Editing a minibinder against a Mytilus exonuclease domain-containing protein

The target is an exonuclease domain-containing protein from Mytilus, possibly a single domain of it: MNIVDNSDDIEEIPSPSLQPAYQTIEWSTTVNNIFFDIEATGLARNSHITQISATSDKGSINTYVLPKKPITPKAQEITGIKVEGSKMFCHDKEVKSVSIKEALKMLILFLAQYKKNVIIGHNIKSYDLPVLFCALNNCSIMNEFSCSILGFLDTLQLFKSLLPGLTSYSQSNLYNTILNETYDGHDSMEDVVALSRLFHHLAPSTEAKQLSSFSFDSAARRYDHNQKTKLLLPTLTPLTEKKVITLRTANVIAASGMSFSHLRISYARDGRQGIEDVLKEEDVNGKVRVTKSKKIVDAISDFFKSLKPDE

The starting binder has 70 residues in three helices: SIKDILIEQEDVFDKFLEENEDKIKTEEDAYDFLDANEEKLKKQYGDYYKYFLEAFTEDINDLALAVVNR

Computed backbone of the complex, before any changes:
Amino acid sequence: MNIVDNSDDIEEIPSPSLQPAYQTIEWSTTVNNIFFDIEATGLARNSHITQISATSDKGSINTYVLPKKPITPKAQEITGIKVEGSKMFCHDKEVKSVSIKEALKMLILFLAQYKKNVIIGHNIKSYDLPVLFCALNNCSIMNEFSCSILGFLDTLQLFKSLLPGLTSYSQSNLYNTILNETYDGHDSMEDVVALSRLFHHLAPSTEAKQLSSFSFDSAARRYDHNQKTKLLLPTLTPLTEKKVITLRTANVIAASGMSFSHLRISYARDGRQGIEDVLKEEDVNGKVRVTKSKKIVDAISDFFKSLKPDE
Amino acid sequence: SIKDILIEQEDVFDKFLEENEDKIKTEEDAYDFLDANEEKLKKQYGDYYKYFLEAFTEDINDLALAVVNR
């Protein structure tokens, strides 16, 4: 008959989840270089876009976006963008703005002028792309966006490879160091024009470009995995607030596909050994899921041991 | 652009790791070092520390390993 005593344990303790690797693209002479930058309401990856700027050999777009989140004081200080009522200002001059969905459709139309685009930006892997993908996902237009995108190139990564040993890889410092010039860094549109000039001056080889490039599909898979991690990470707050584990360790637990409930069930089933087994479990590559640390295993086990039976 | 703060914070973090390279001799030492310094890192980054973990998950670990491998 149905002996399902352990069905919840099986269903609730998933196999180790792997962070998808970035995969490069094949550069060709038919690739169009799209120099790209955004501004947003803050540093968080769920920030709302306030400006989209892009330029290519055949045109440019520069669009202000009215956000639905407040602009942080720090973001306003850096970008000069603020909102008062329904009006948007850039450096104290009123600018015309559109909704995020309108702005993204304008970007998609700009990209559709070309068959194969590479979006090139400075530090886009860690900031611009997560923010952009969040906006595309929220507007349900990710598939439409992907139609003309071969991939991305992060110039922070590229320039570190081409010019190792610099003390600063900010775009303004690179521009000054390499071109012996300065540019007006107060505007996203000026940023993309400056990046384009810097990129063309350095004239990177195809091989160098490929090493700093990644496909649309691998970036999207990475974003989806990070979103899943972001959903699980808050469940681990009972452990991080009491300093049972660090936020780094909690992030590894969440990135591997586990929540607080999974740890609780593991302890309820097999005590300390249950915790040890899930933390030491090897992924398909033979890498330990979370940690081999006796200290961390003991800390988590002691936390659950100290809980009242019905917690 | 606003992401320049992230580049500046990466530079500060690299310098912090370099100043402590004598304590980081293996990959496990690097992870232990990051864990031991979490309160310091949280003070440096404030409310955005979770964002930095998302943006720098591989980069934070890779920076620690780069110090080990210098």

The binder's first helix lies against target Leu43, Ile78 and Tyr127. Its second meets target Thr246, Leu247 and Arg248, and its third touches both patches. All structures and binding effects described here come from computer prediction, with no laboratory measurement behind them.

Problem: What follows from changing binder tyrosine 31 to aspartate and asparagine 61 to threonine? Tyr31 rests against target Arg248, which Asn61 only grazes.

Solution: The mutant scores far above the start and becomes the best design so far. Asp31 forms a salt bridge with target Arg248 and a hydrogen bond with target Thr291, while Thr61 hydrogen-bonds to the same arginine. Short polar side chains probably suit this basic patch, though neither edit is tested alone.

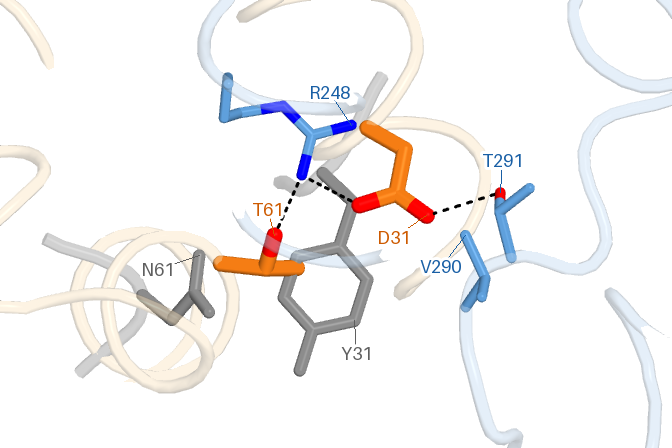
Tyrosine 31 to aspartate and asparagine 61 to threonine near target Arg248 and Thr291, with old side chains gray, new ones orange and target residues blue. Dashes in these pictures mark polar contacts in a single prediction; the description keeps to bonds found in a majority of the models.

Problem: What about glutamate 39 to serine with aspartate 62 to glutamate? Glu39 brushes target Lys243, and Asp62 pairs with target Lys287.

Solution: The predicted effect is negative, and both edits are dropped. Ser39 finds no lasting partner, and Glu62 hardly engages the lysine. The longer acid may be poorly placed for that salt bridge.

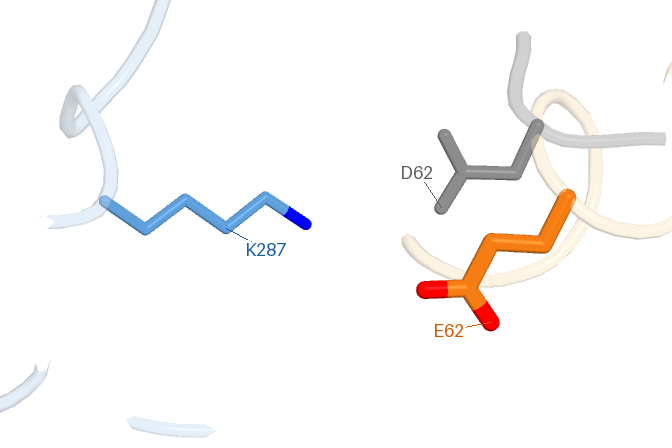
Aspartate 62 to glutamate beside target Lys287.

Problem: How do tyrosine 51 to aspartate and glutamate 58 to lysine fare? In the third helix, Tyr51 lies against target Ser126 and Tyr127, and Glu58 against target Ala255.

Solution: Predicted affinity falls sharply, so neither is kept. The binder shifts, Asp51 turns to target Arg45 and Lys230, and Lys58 skims target Gln19. Lost aromatic packing, the charge reversal or both could be responsible.

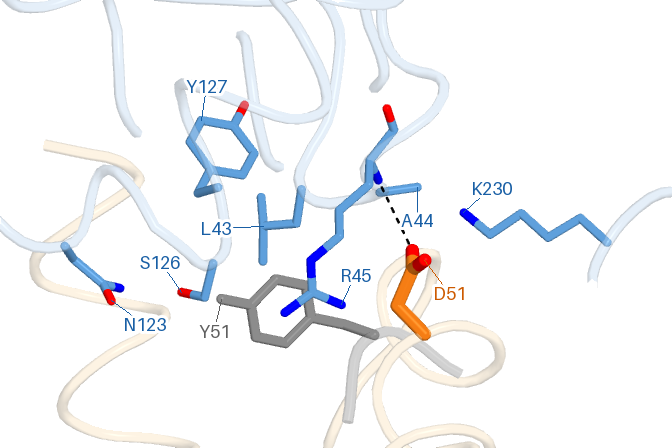
Tyrosine 51 to aspartate among target Arg45, Ser126, Tyr127 and Lys230.

Problem: What comes of aspartate 35 to histidine with glutamate 58 to methionine? Asp35 hydrogen-bonds to target Thr246 and Thr249 and pairs with target Arg248, while Glu58 touches target Ala255.

Solution: This mutant is predicted to bind far more weakly and is discarded. In a shifted pose, His35 touches target Lys243 and Thr246, and Met58 meets target Thr229. Losing the polar bonds of Asp35 is a plausible cause, but the second edit may contribute.

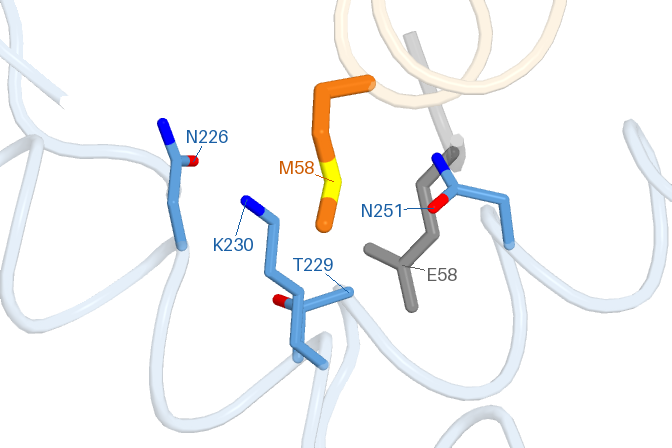
Glutamate 58 to methionine near target Thr229, with the old binder laid onto the new pose.

Problem: What do lysine 3 to arginine and aspartate 32 to tyrosine do? Lys3 bridges target Asp37 and Asp128, and Asp32 hydrogen-bonds to target Ser293.

Solution: They are expected to hurt badly and are set aside. The binder moves, and Arg3 keeps its bridge to target Asp37 but loses Asp128. Tyr32 trades its hydrogen bond for contact with target Thr246. Lysine may fit between the acids better than bulkier arginine, though either edit could be at fault.

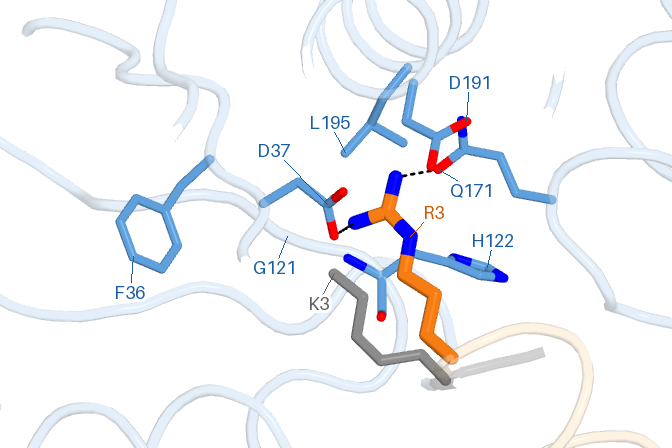
Lysine 3 to arginine near target Asp37, His122 and Gln171.

Problem: How does alanine 55 to serine compare? Ala55, in the third helix, lightly touches target Arg45 and Ser126.

Solution: Predicted affinity is essentially unchanged, and alanine stays. Ser55 hydrogen-bonds to target Arg45, which may merely replace a bond to water.

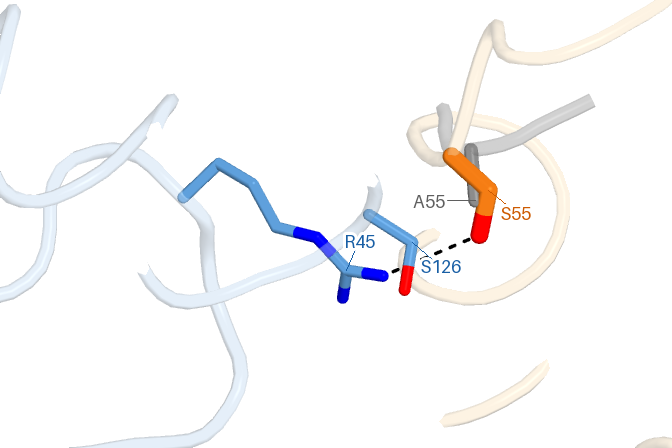
Alanine 55 to serine beside target Arg45 and Ser126.

Problem: What is the effect of aspartate 31 to glutamate? Asp31 pairs with target Arg248 and hydrogen-bonds to target Thr291.

Solution: The mutant scores about level with the best design so far, which keeps aspartate. Glu31 retains the hydrogen bond and still touches the arginine, but without a salt bridge, suggesting that this bridge is dispensable.

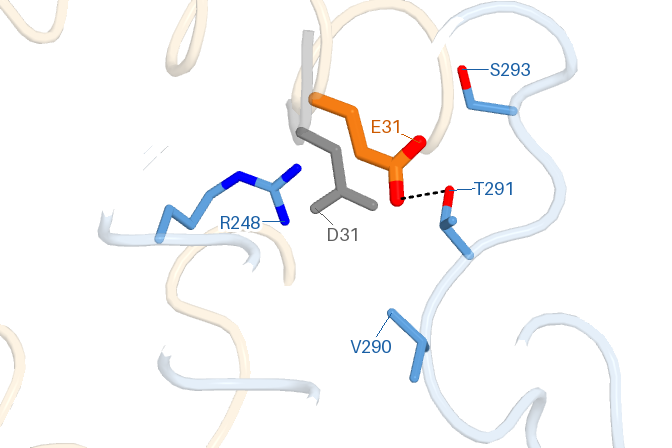
Aspartate 31 to glutamate near target Arg248 and Thr291.

Problem: What happens with glutamate 10 to tyrosine and tyrosine 48 to aspartate? Glu10, in the first helix, has no consistent target partner, while Tyr48, in the third, leans on target Leu43.

Solution: The predicted effect is positive, and both edits carry forward. Tyr10 just reaches target Lys160. Asp48 still touches target Leu43 and adds a salt bridge to target Lys74. Binder Ile2 and Ile5 also gain contacts, so the first helix may sit more snugly.

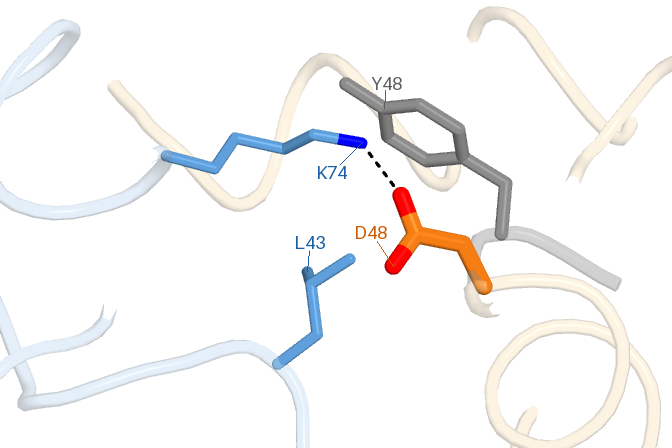
Tyrosine 48 to aspartate beside target Leu43 and Lys74.

Problem: What about glutamate 54 to arginine with leucine 65 to alanine? Glu54 touches target Arg45 and hydrogen-bonds to it through the binder's backbone. Leu65 has no regular target contact.

Solution: Predicted affinity falls steeply, and the pair is dropped. Both positions keep their contact pattern, which leaves the result unexplained. Arg54 might repel the target arginine, or Ala65 might loosen the binder's fold.

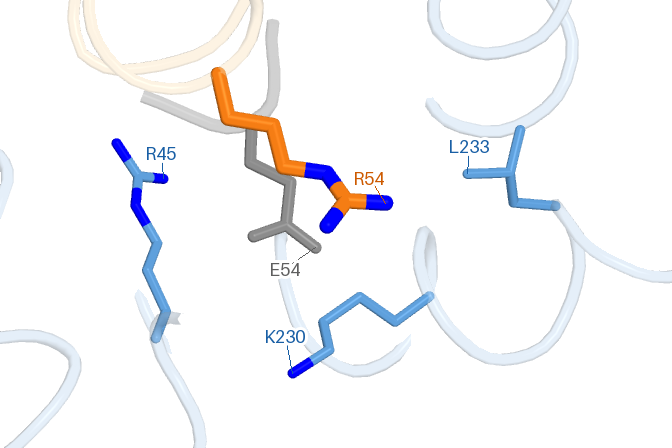
Glutamate 54 to arginine near target Arg45, Lys230 and Leu233.

Problem: How do isoleucine 7 to leucine and leucine 53 to arginine fare? Ile7 nestles among target Asn123, Leu156, Tyr169 and Ser170, while Leu53 covers target Leu247 and Arg248.

Solution: The mutant scores far below the best design so far and is discarded. The pose changes, Leu7 loses target Tyr169 and Ser170, and Arg53 scarcely meets target Leu247. A poorer shape at position 7 and a positive charge in a greasy spot beside arginine are both plausible causes.

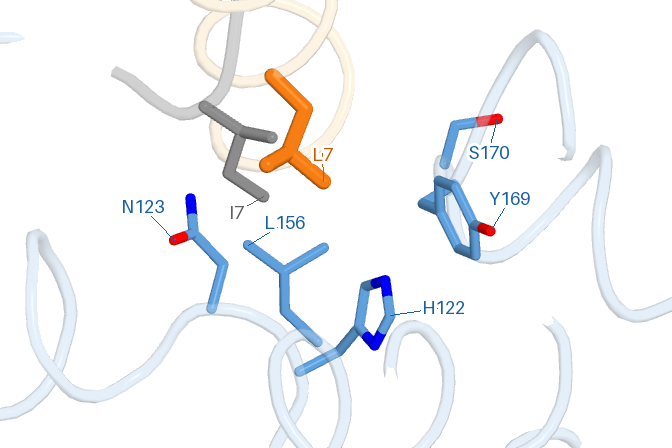
Isoleucine 7 to leucine among target Asn123, Leu156, Tyr169 and Ser170.

Problem: What follows from phenylalanine 56 to tyrosine and threonine 61 to tryptophan? Phe56 rests on target Ser126, and Thr61 now grazes target Val252 and Lys287.

Solution: The pair is expected to hurt and is not kept. Tyr56 moves to target Leu156 and Lys160, and Trp61 lies on target Arg248 and Asn251. The whole binder shifts, perhaps to accommodate the added bulk.

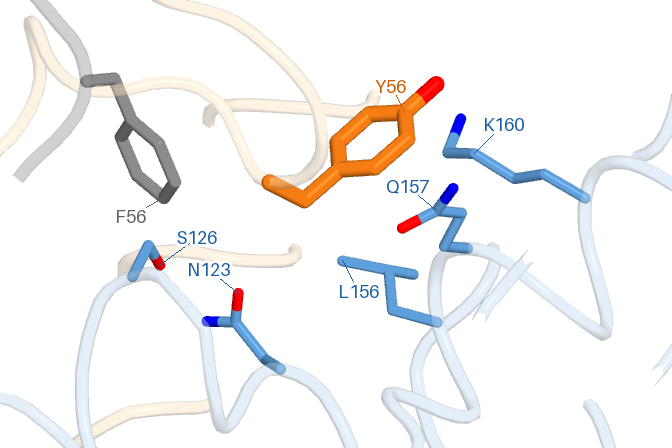
Phenylalanine 56 to tyrosine near target Ser126, Leu156 and Lys160, with the old binder laid onto the new pose.

Problem: What does the reverse edit, aspartate 48 to tyrosine, do alone? Asp48 touches target Leu43 and pairs with target Lys74.

Solution: The predicted effect is about neutral, and aspartate stays. Tyr48 lies against both target residues, so packing may substitute for the salt bridge. This points to binder Tyr10 as the likelier source of the earlier paired gain.

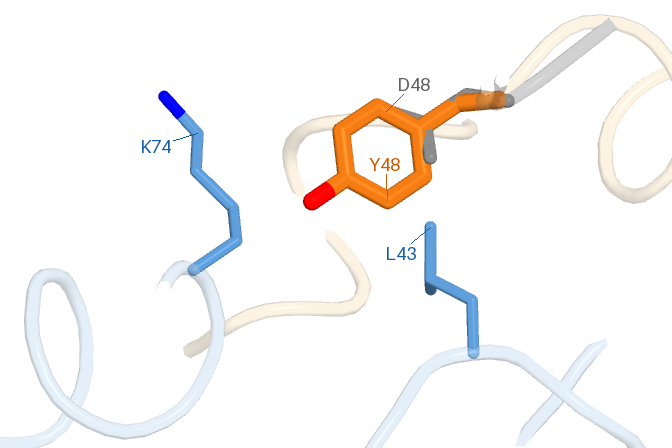
Aspartate 48 to tyrosine beside target Leu43 and Lys74.

Problem: What comes of glutamate 27 to lysine with aspartate 48 to glutamine? Glu27 forms a salt bridge with target Lys292, as Asp48 does with target Lys74.

Solution: The mutant is predicted to bind much more weakly and is set aside. Both bridges vanish, with Lys27 skimming target Val290 and Gln48 retaining target Leu43. Since position 48 tolerates uncharged tyrosine, the charge reversal at 27, facing a lysine-rich target loop, is the stronger suspect.

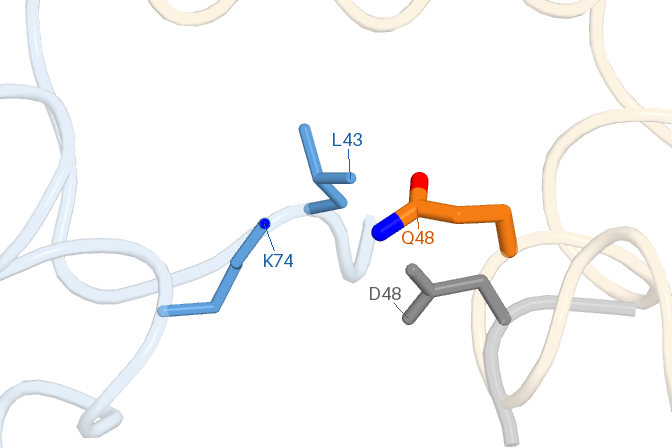
Aspartate 48 to glutamine beside target Leu43 and Lys74.

Problem: How does leucine 63 to arginine compare? Leu63, in the third helix, makes no sustained contact with the target.

Solution: Predicted affinity rises, and the edit is kept. Arg63 has no target partner either, so direct contact cannot explain the gain. Elsewhere, binder Asp11 hydrogen-bonds to target Ser168 and binder Asp14 pairs with target Lys160, hinting at an indirect effect.

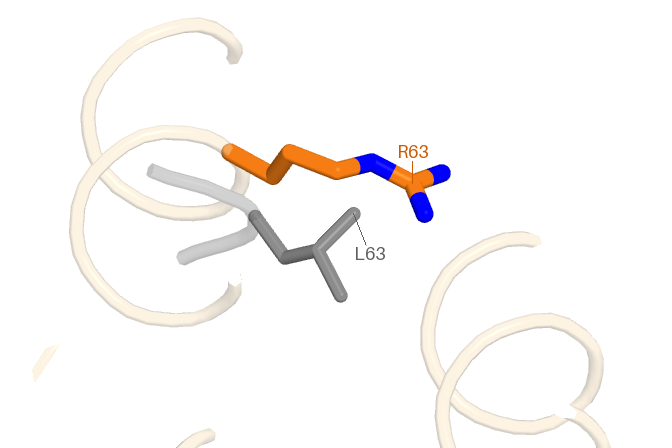
Leucine 63 to arginine, with no target residue close enough to draw.

The best design overall carries Tyr10, Asp31, Asp48, Thr61 and Arg63. It scores far above the start, and its interface is predicted with confidence: SIKDILIEQYDVFDKFLEENEDKIKTEEDADDFLDANEEKLKKQYGDDYKYFLEAFTEDITDRALAVVNR

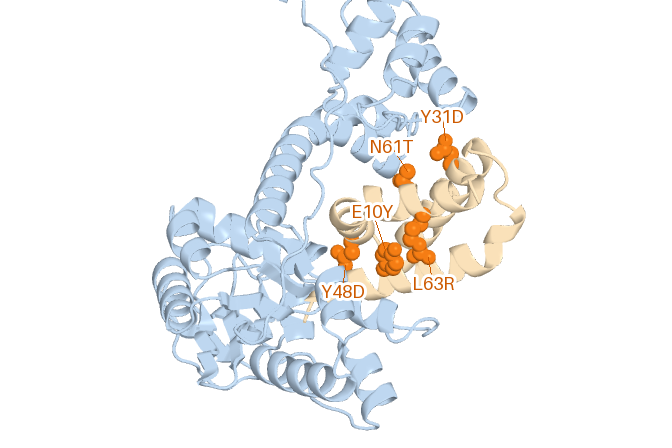
The final complex, with the target pale blue, the binder pale orange and side chains that differ from the start as orange spheres.

The predictions favor a first helix in which hydrophobic Ile2, Ile5 and Leu6 cover the patch around target Leu43, although those three are never varied. Beside them, Lys3 spans target Asp37 and Asp128, Ile7 fits against target Leu156 and Tyr169, and Tyr10 rests on target Lys160.

On the second helix, they favor acids at positions 27, 31, 32, 35 and 38, facing target Arg248 and the lysine-rich stretch around target Lys292. Either aspartate or glutamate serves at 31. On the third helix, they favor aromatic Tyr51 and Phe56, hydrophobic Leu53, small polar Thr61, and acidic Glu58 and Asp62 opposite target Arg222 and Lys287. Position 48 accepts aspartate or tyrosine, 55 accepts alanine or serine, and 63, off the interface, does better with arginine than leucine.

The predictions disfavor positive charges at binder positions 27, 53, 54 and 58, and larger side chains at 3, 56, 61 and 62. Each of these cautions comes from paired edits, so the broad pattern is firmer than the verdict on any single position.